Mutations in a nanobody designed against an FMN-binding domain-containing protein

The target is an FMN-binding domain-containing protein from Fusobacteriaceae.

Target sequence: MKKILIVVGILSGISAFAADHRDGTYRGVFVSGQETQTEVQFKLKNDIVSNTRFRTLQYKGKNYLKDKNLENIKNEYLAALKATEGKNINDAKEMLYSPEKIEMAGATVRASKIRAAMQNALNSGVYKPDNK

Starting nanobody, numbered sequentially along the chain: QVQLVETGGGLVQAGGSLRLSCAASGNTDDLIEMGWYRQAPGKQRELVAAIADDGFIDYADSVQGRFTISRDNAKNAVYLQMNSLTPEDTAVYFCNAETERGRGFIRYIPYWGQGTQVTVSS

This is the structural model for those sequences.
Amino acid sequence: MKKILIVVGILSGISAFAADHRDGTYRGVFVSGQETQTEVQFKLKNDIVSNTRFRTLQYKGKNYLKDKNLENIKNEYLAALKATEGKNINDAKEMLYSPEKIEMAGATVRASKIRAAMQNALNSGVYKPDNK
Amino acid sequence: QVQLVETGGGLVQAGGSLRLSCAASGNTDDLIEMGWYRQAPGKQRELVAAIADDGFIDYADSVQGRFTISRDNAKNAVYLQMNSLTPEDTAVYFCNAETERGRGFIRYIPYWGQGTQVTVSS
């Protein structure tokens, strides 16, 4: 005898108070000057990131989502964004402070813009459509 | 200008199915996303499902696995198959479309249908 494993219901109570964000779809934007615009969309469920997408990805007037000549750079942005999936939102933001830890070879990452857009989304709360 | 016409709402018993349809007309060349939102009495309008022109799909967690959105680009139409309905799905369902408008910044201009009532009885 014995491991006394007292798995106590106290942990479930603590977990219930730890979730900080409502479940739902979030949209957020980073804007710099007149020519740089990064808009992300993602889902949170129990603070876990999923279903990420760029709605807008513009840098110095170039549209990285539509210009086939910019696909390699687009893919570097996508790799950073997709690497947030499956993580708690706080861990996702921390990972984007250390872009060298993102698991895609050759990625030149603009992680700070993604992080800023994700934080803007959190500050806005679950996306509510304009009914106008 | 984009006009949206919804069909397919109605009354159904819990466990049942409905299919909503929405057709867009007018200046549809720049449609980049279509979808469905719903509003129950006393609640804010919320996303149900959206489908983008690149095939990206988003579902509300409450409908994931029960509802399926699809799009017919040739007809500028979007459909919502709703299975395993519960009374909590009771709401007015609004078709939504977004067009892209961009000079300098890219903006998305939303358009809304009139709404179709879905009522799920227990």

All structures and binding effects described here, however plausible, are computed and not measured.

The first mutant carries D to N at position 54 and F to W at position 105. The predicted change in binding is a large decrease. In the starting design, D54 in CDR2 forms a salt bridge with target R53, and F105 in CDR3 rests against target V31 and Q37. The mutant cannot be placed reliably, so lost charge and added bulk are both possible causes.

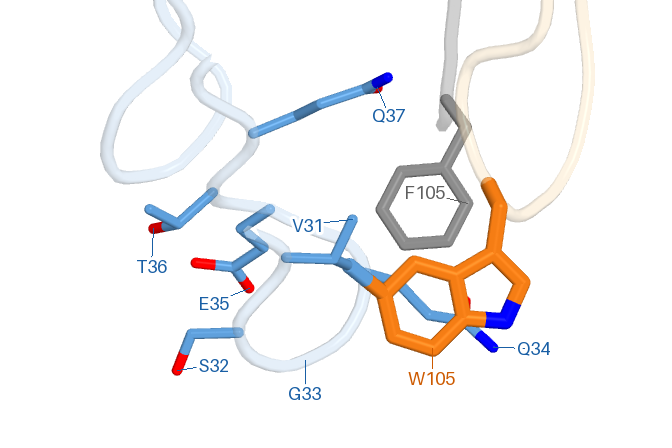
F to W at position 105 near target V31, Q34 and Q37, with the old side chain gray, the new one orange and target residues blue. Throughout, dashed lines are the polar contacts of just the one model drawn; the text counts only contacts that most of the models share.

With I to D at position 32 and T to V at position 99, predicted affinity increases. Neither original residue touches the target consistently, nor does V99. D32 in CDR1 pairs with target R53, a plausible source of the gain, although binder E33 gives up that arginine and Y108 and W112 lose hydrogen bonds. This mutant becomes the incumbent, the best design so far.

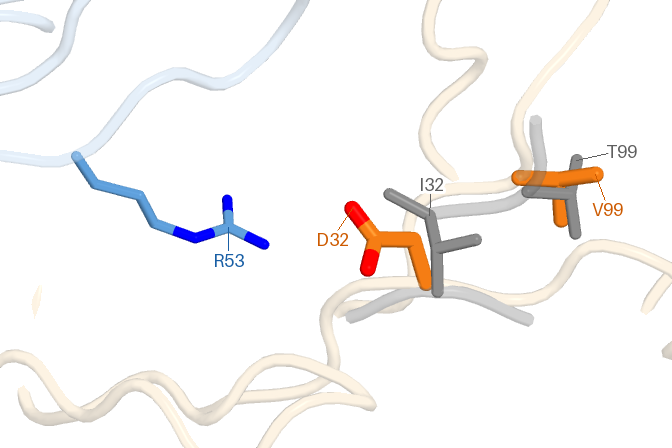
I to D at position 32 and T to V at position 99, with target R53.

Where I to L at position 57 and E to P at position 98 are introduced, modelled affinity falls steeply. The incumbent's I57 bonds to target N51 through its backbone, while E98 in CDR3 bridges target R27 and R55. No dependable pose emerges. Proline removes the charge and constrains the backbone, making it the likelier culprit.

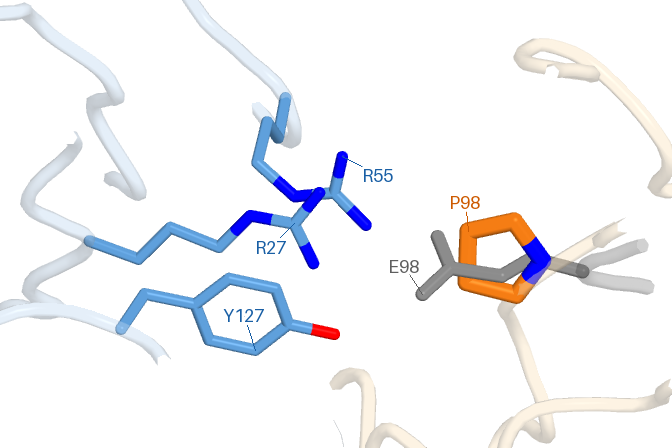
E to P at position 98, with target R27, R55 and Y127.

The next mutant combines F to E at position 56, Y to E at position 59 and E to W at position 100. The computed verdict is a severely impaired binder. In the incumbent, F56 lies against target N51, T52 and R53, the Y59 backbone bonds to target K43, and E100 pairs with target K66. The mutant's placement is too uncertain to show which change matters.

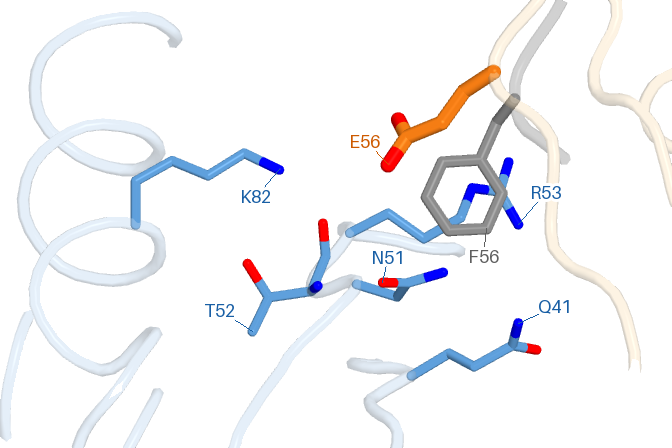
F to E at position 56, with target N51, T52 and R53.

As a variant of the incumbent, G to R at position 104 with Y to F at position 108 is predicted to bind more strongly. The G104 backbone bond to target Q58 gives way to an arginine that only grazes the surface. F108 loses tyrosine's hydrogen bond to the target R55 backbone but lies against both R55 and T56. Better ring packing may help, though the two mutations are not separated. Both are carried forward.

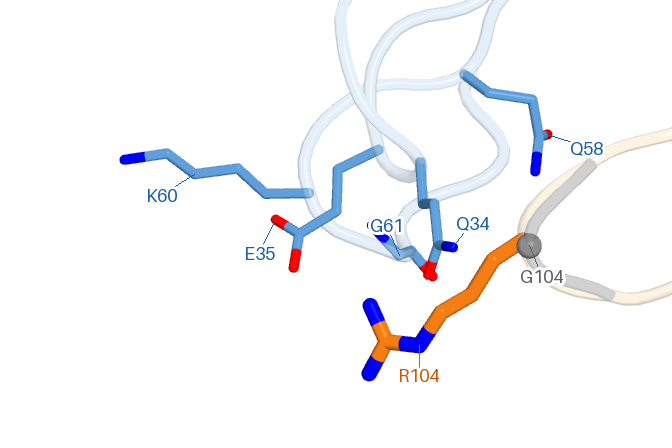
G to R at position 104, with target Q34, E35, Q58 and G61.

For D to E at position 32, E to I at position 33 and D to N at position 58, the predicted change is a large decrease. The incumbent's D32 pairs with target R53, and E33 with target R27 and R55. Its D58 hydrogen-bonds to target T25 and N51 and bridges K43. No reliable complex is obtained, possibly because acidic groups are withdrawn from a strongly basic surface.

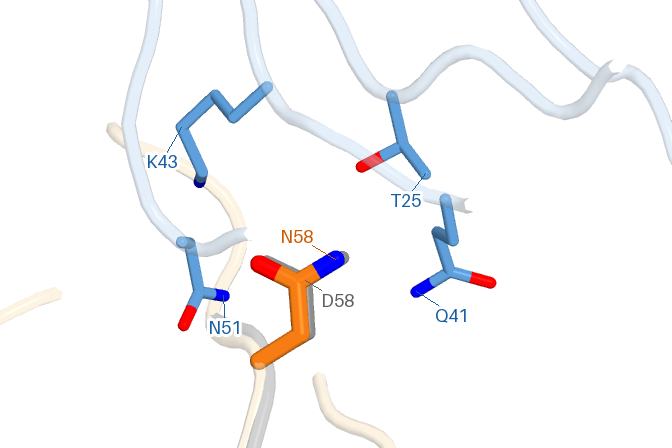
D to N at position 58, laid onto the incumbent's pose, with target T25, Q41, K43 and N51.

With D to E at position 58, R to P at position 103 and F to V at position 108, computed affinity decreases sharply. The longer E58 keeps target T25 and reaches Q41 but misses N51 and K43. P103 loses the backbone bond to target Q58, and the small V108 only skims the target. Salt bridges gained elsewhere apparently cannot offset these losses.

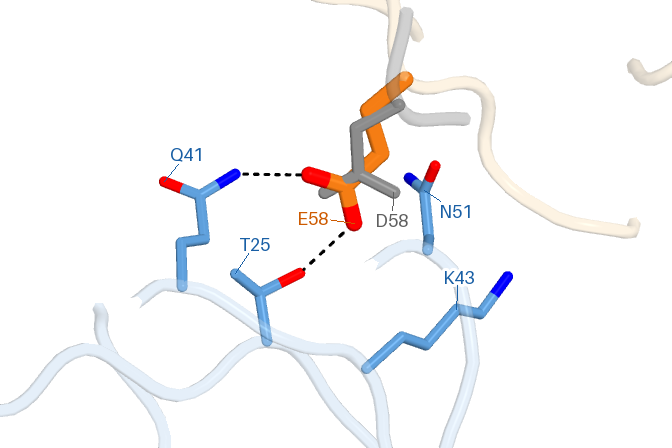
D to E at position 58, with target T25, Q41, K43 and N51.

Where I to T at position 57, R to G at position 103 and R to P at position 104 are made, predicted affinity is roughly preserved. T57 retains the backbone bond to target N51, and the backbone bond to target Q58 passes from binder residue 103 to P104. These main-chain contacts seem to need none of the original side chains. The incumbent stays.

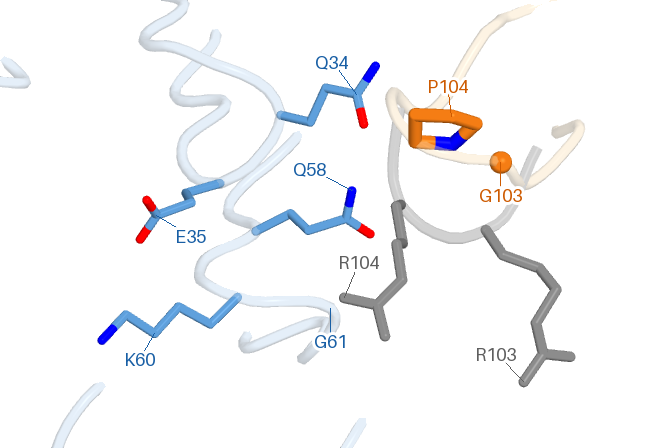
R to G at position 103 and R to P at position 104, with target Q34, E35 and Q58.

Another mutant has R to S at position 104 and F to Y at position 105. The modelled verdict is an equivalent binder. Unlike the loosely placed arginine, S104 meets target Q34 and bonds backbone to backbone with E35, while Y105 keeps phenylalanine's contacts with target V31 and Q37. The added contacts bring no evident benefit, and neither mutation is kept.

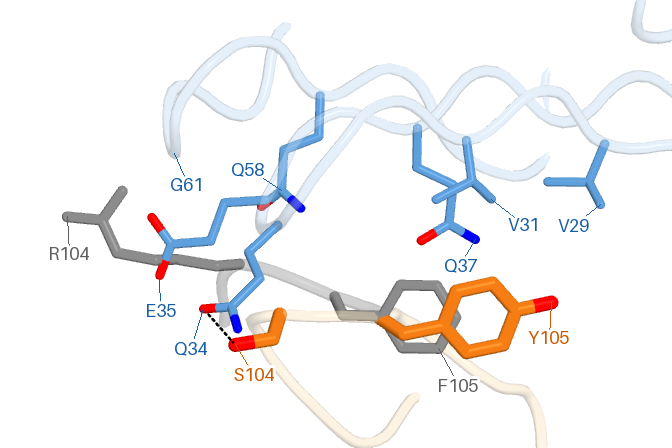
R to S at position 104 and F to Y at position 105, with target V31, Q34, E35 and Q37.

The combination of F to Y at position 56, F to I at position 105 and F to Y at position 108 is predicted to bind more weakly than the incumbent. Y56 adds a hydrogen bond to target Q41, and I105 exchanges target V31 for Q34 while keeping Q37. Y108 regains its bond to the target R55 backbone but leaves T56. Extra hydrogen bonds need not repay the cost of stripping water from polar groups, although the contacts do not identify the cause.

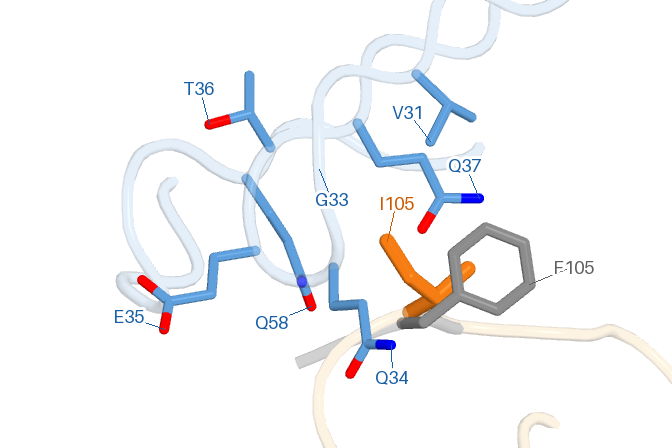
F to I at position 105, with target V31, Q34 and Q37.

For F to Q at position 56 and Y to N at position 59, essentially no change in binding is predicted. Q56 stays against target R53 and replaces other ring contacts with hydrogen bonds to target K82 and the backbone of N51 and T52. N59 preserves the main-chain bond to target K43. Salt bridges are both gained and lost elsewhere, and the incumbent is retained.

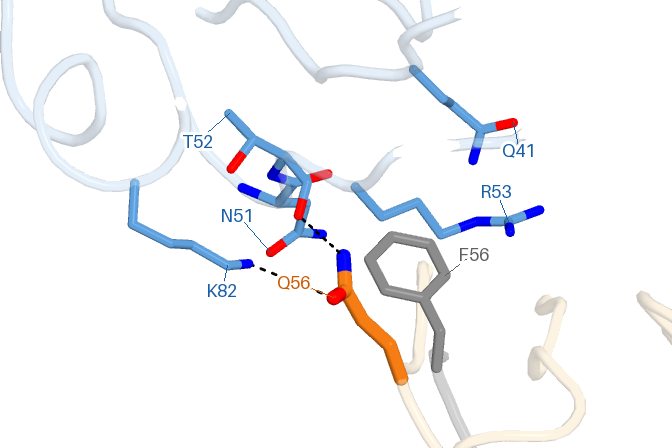
F to Q at position 56, with target N51, T52, R53 and K82.

With E to T at position 33, E to A at position 100 and F to I at position 105, modelled affinity increases. T33 gives up the salt bridges to target R27 and R55, A100 gives up target K66, and I105 again shifts from target V31 to Q34. Binder D53 now pairs with target R53 and K66, so thinning a crowded set of acids may let those remaining pair better. I105 also appeared in a weaker mutant and cannot be credited alone. This mutant becomes the incumbent.

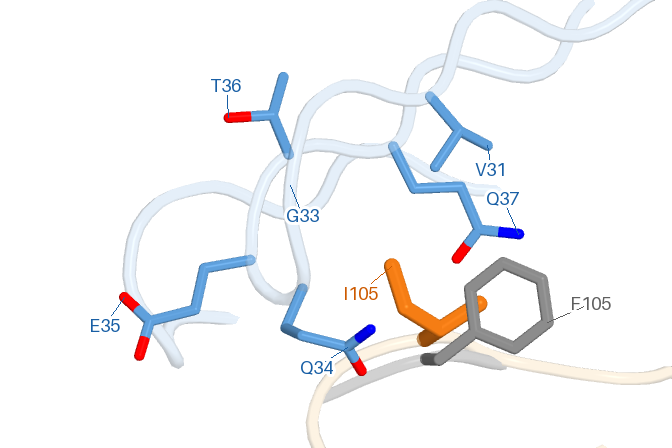
F to I at position 105, with target V31, G33, Q34 and Q37.

Where I to T at position 105 and F to G at position 108 are introduced, expected affinity drops steeply. T105 leaves target Q34 and Q37, and G108 has no ring to cover target R55 and T56. The nanobody shifts, and binder I57, D58 and D61 lose contacts too. Nonpolar bulk in CDR3 thus seems to help hold the whole pose.

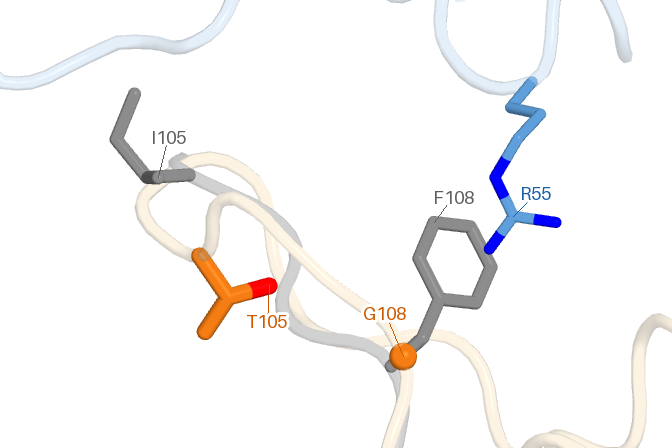
I to T at position 105 and F to G at position 108, with target R55 and the incumbent laid onto the mutant's pose.

A further mutant carries D to G at position 58 and E to D at position 98. The predicted verdict is a greatly impaired binder. Glycine removes the side chain that engages target T25, N51 and K43, and aspartate may be too short to reach target R27 and R55. Without a trustworthy pose, both explanations remain tentative.

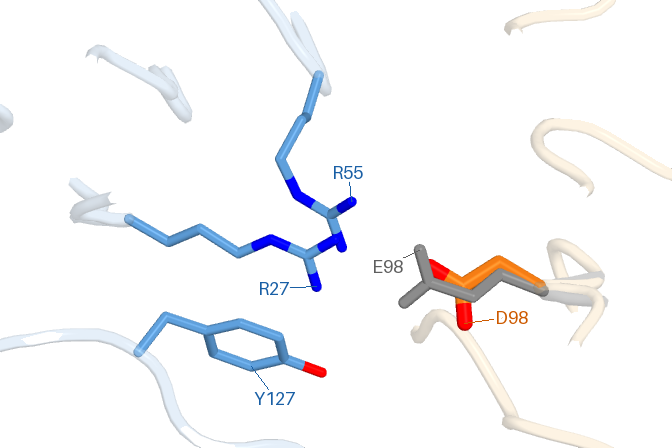
E to D at position 98, laid onto the incumbent's pose, with target R27, R55 and Y127.

Relative to the incumbent, D to E at position 53, D to Y at position 58 and Y to H at position 59 give a far weaker predicted binder. The pose moves: E53 trades target R53 and K66 for target Y59 and K60, Y58 lands on target Y97 and T108, and H59 loses target K43. A bulky, neutral ring probably suits the polar site of binder D58 poorly, though the other mutations may contribute.

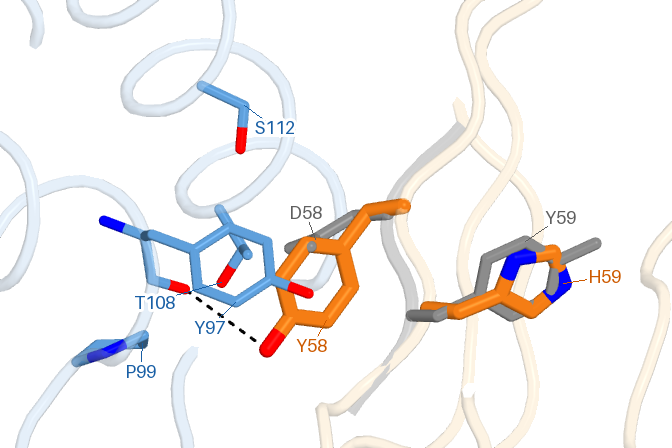
D to Y at position 58 and Y to H at position 59, with target Y97, P99 and T108 and the incumbent laid onto the mutant's pose.

For F to L at position 56 and Y to N at position 59, the computed change in binding is negligible. L56 covers target N51 and R53 as phenylalanine does, and N59 keeps the backbone bond to target K43, suggesting that neither ring is essential. Binder D58 loses its links to target K43 and N51 without an evident penalty. The incumbent stays.

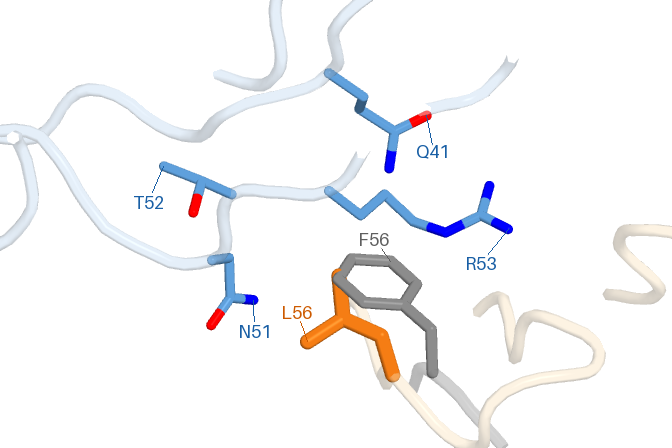
F to L at position 56, with target Q41, N51, T52 and R53.

The best design overall carries D32, T33, V99, A100, R104, I105 and F108. It has a confidently modelled interface and is predicted to bind far better than the start.

Final sequence: QVQLVETGGGLVQAGGSLRLSCAASGNTDDLDTMGWYRQAPGKQRELVAAIADDGFIDYADSVQGRFTISRDNAKNAVYLQMNSLTPEDTAVYFCNAEVARGRRIIRFIPYWGQGTQVTVSS

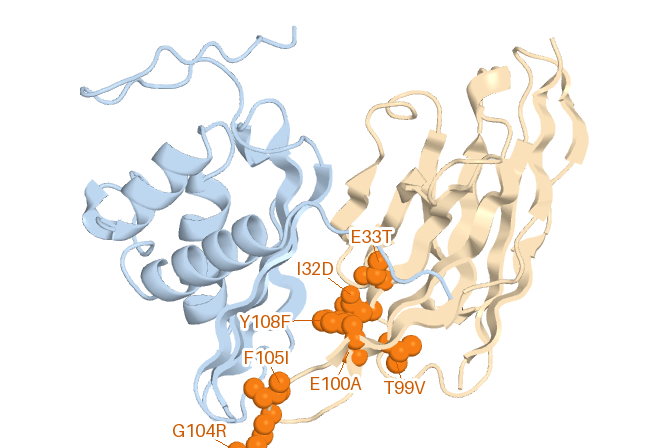
The final complex, with the target pale blue, the binder pale orange and side chains that differ from the start as orange spheres.

The predictions favor a binder with well-placed acids facing this target's basic strands. Binder D32, D53 and D54 surround target R53, D58 and D61 meet target K43, and E98 spans target R27 and R55. Every mutant that alters position 58 or 98 fares far worse in the models, even when charge is conserved, although always alongside other mutations. More acid is not necessarily better, since the glutamates at binder positions 33 and 100 are dispensable.

The predictions also favor nonpolar bulk in CDR3, with I105 against target Q34 and Q37, and I106 and F108 against the strand bearing target R55, T56 and Q58. Framework Y37 and W112 add contacts with target P129. Binder position 56 accepts phenylalanine, leucine or glutamine, while positions 57, 59, 103 and 104 act mainly through the backbone and tolerate some substitutions. The changes to avoid, on this computed evidence, are replacing binder D58 or E98 and shrinking the ring at position 108.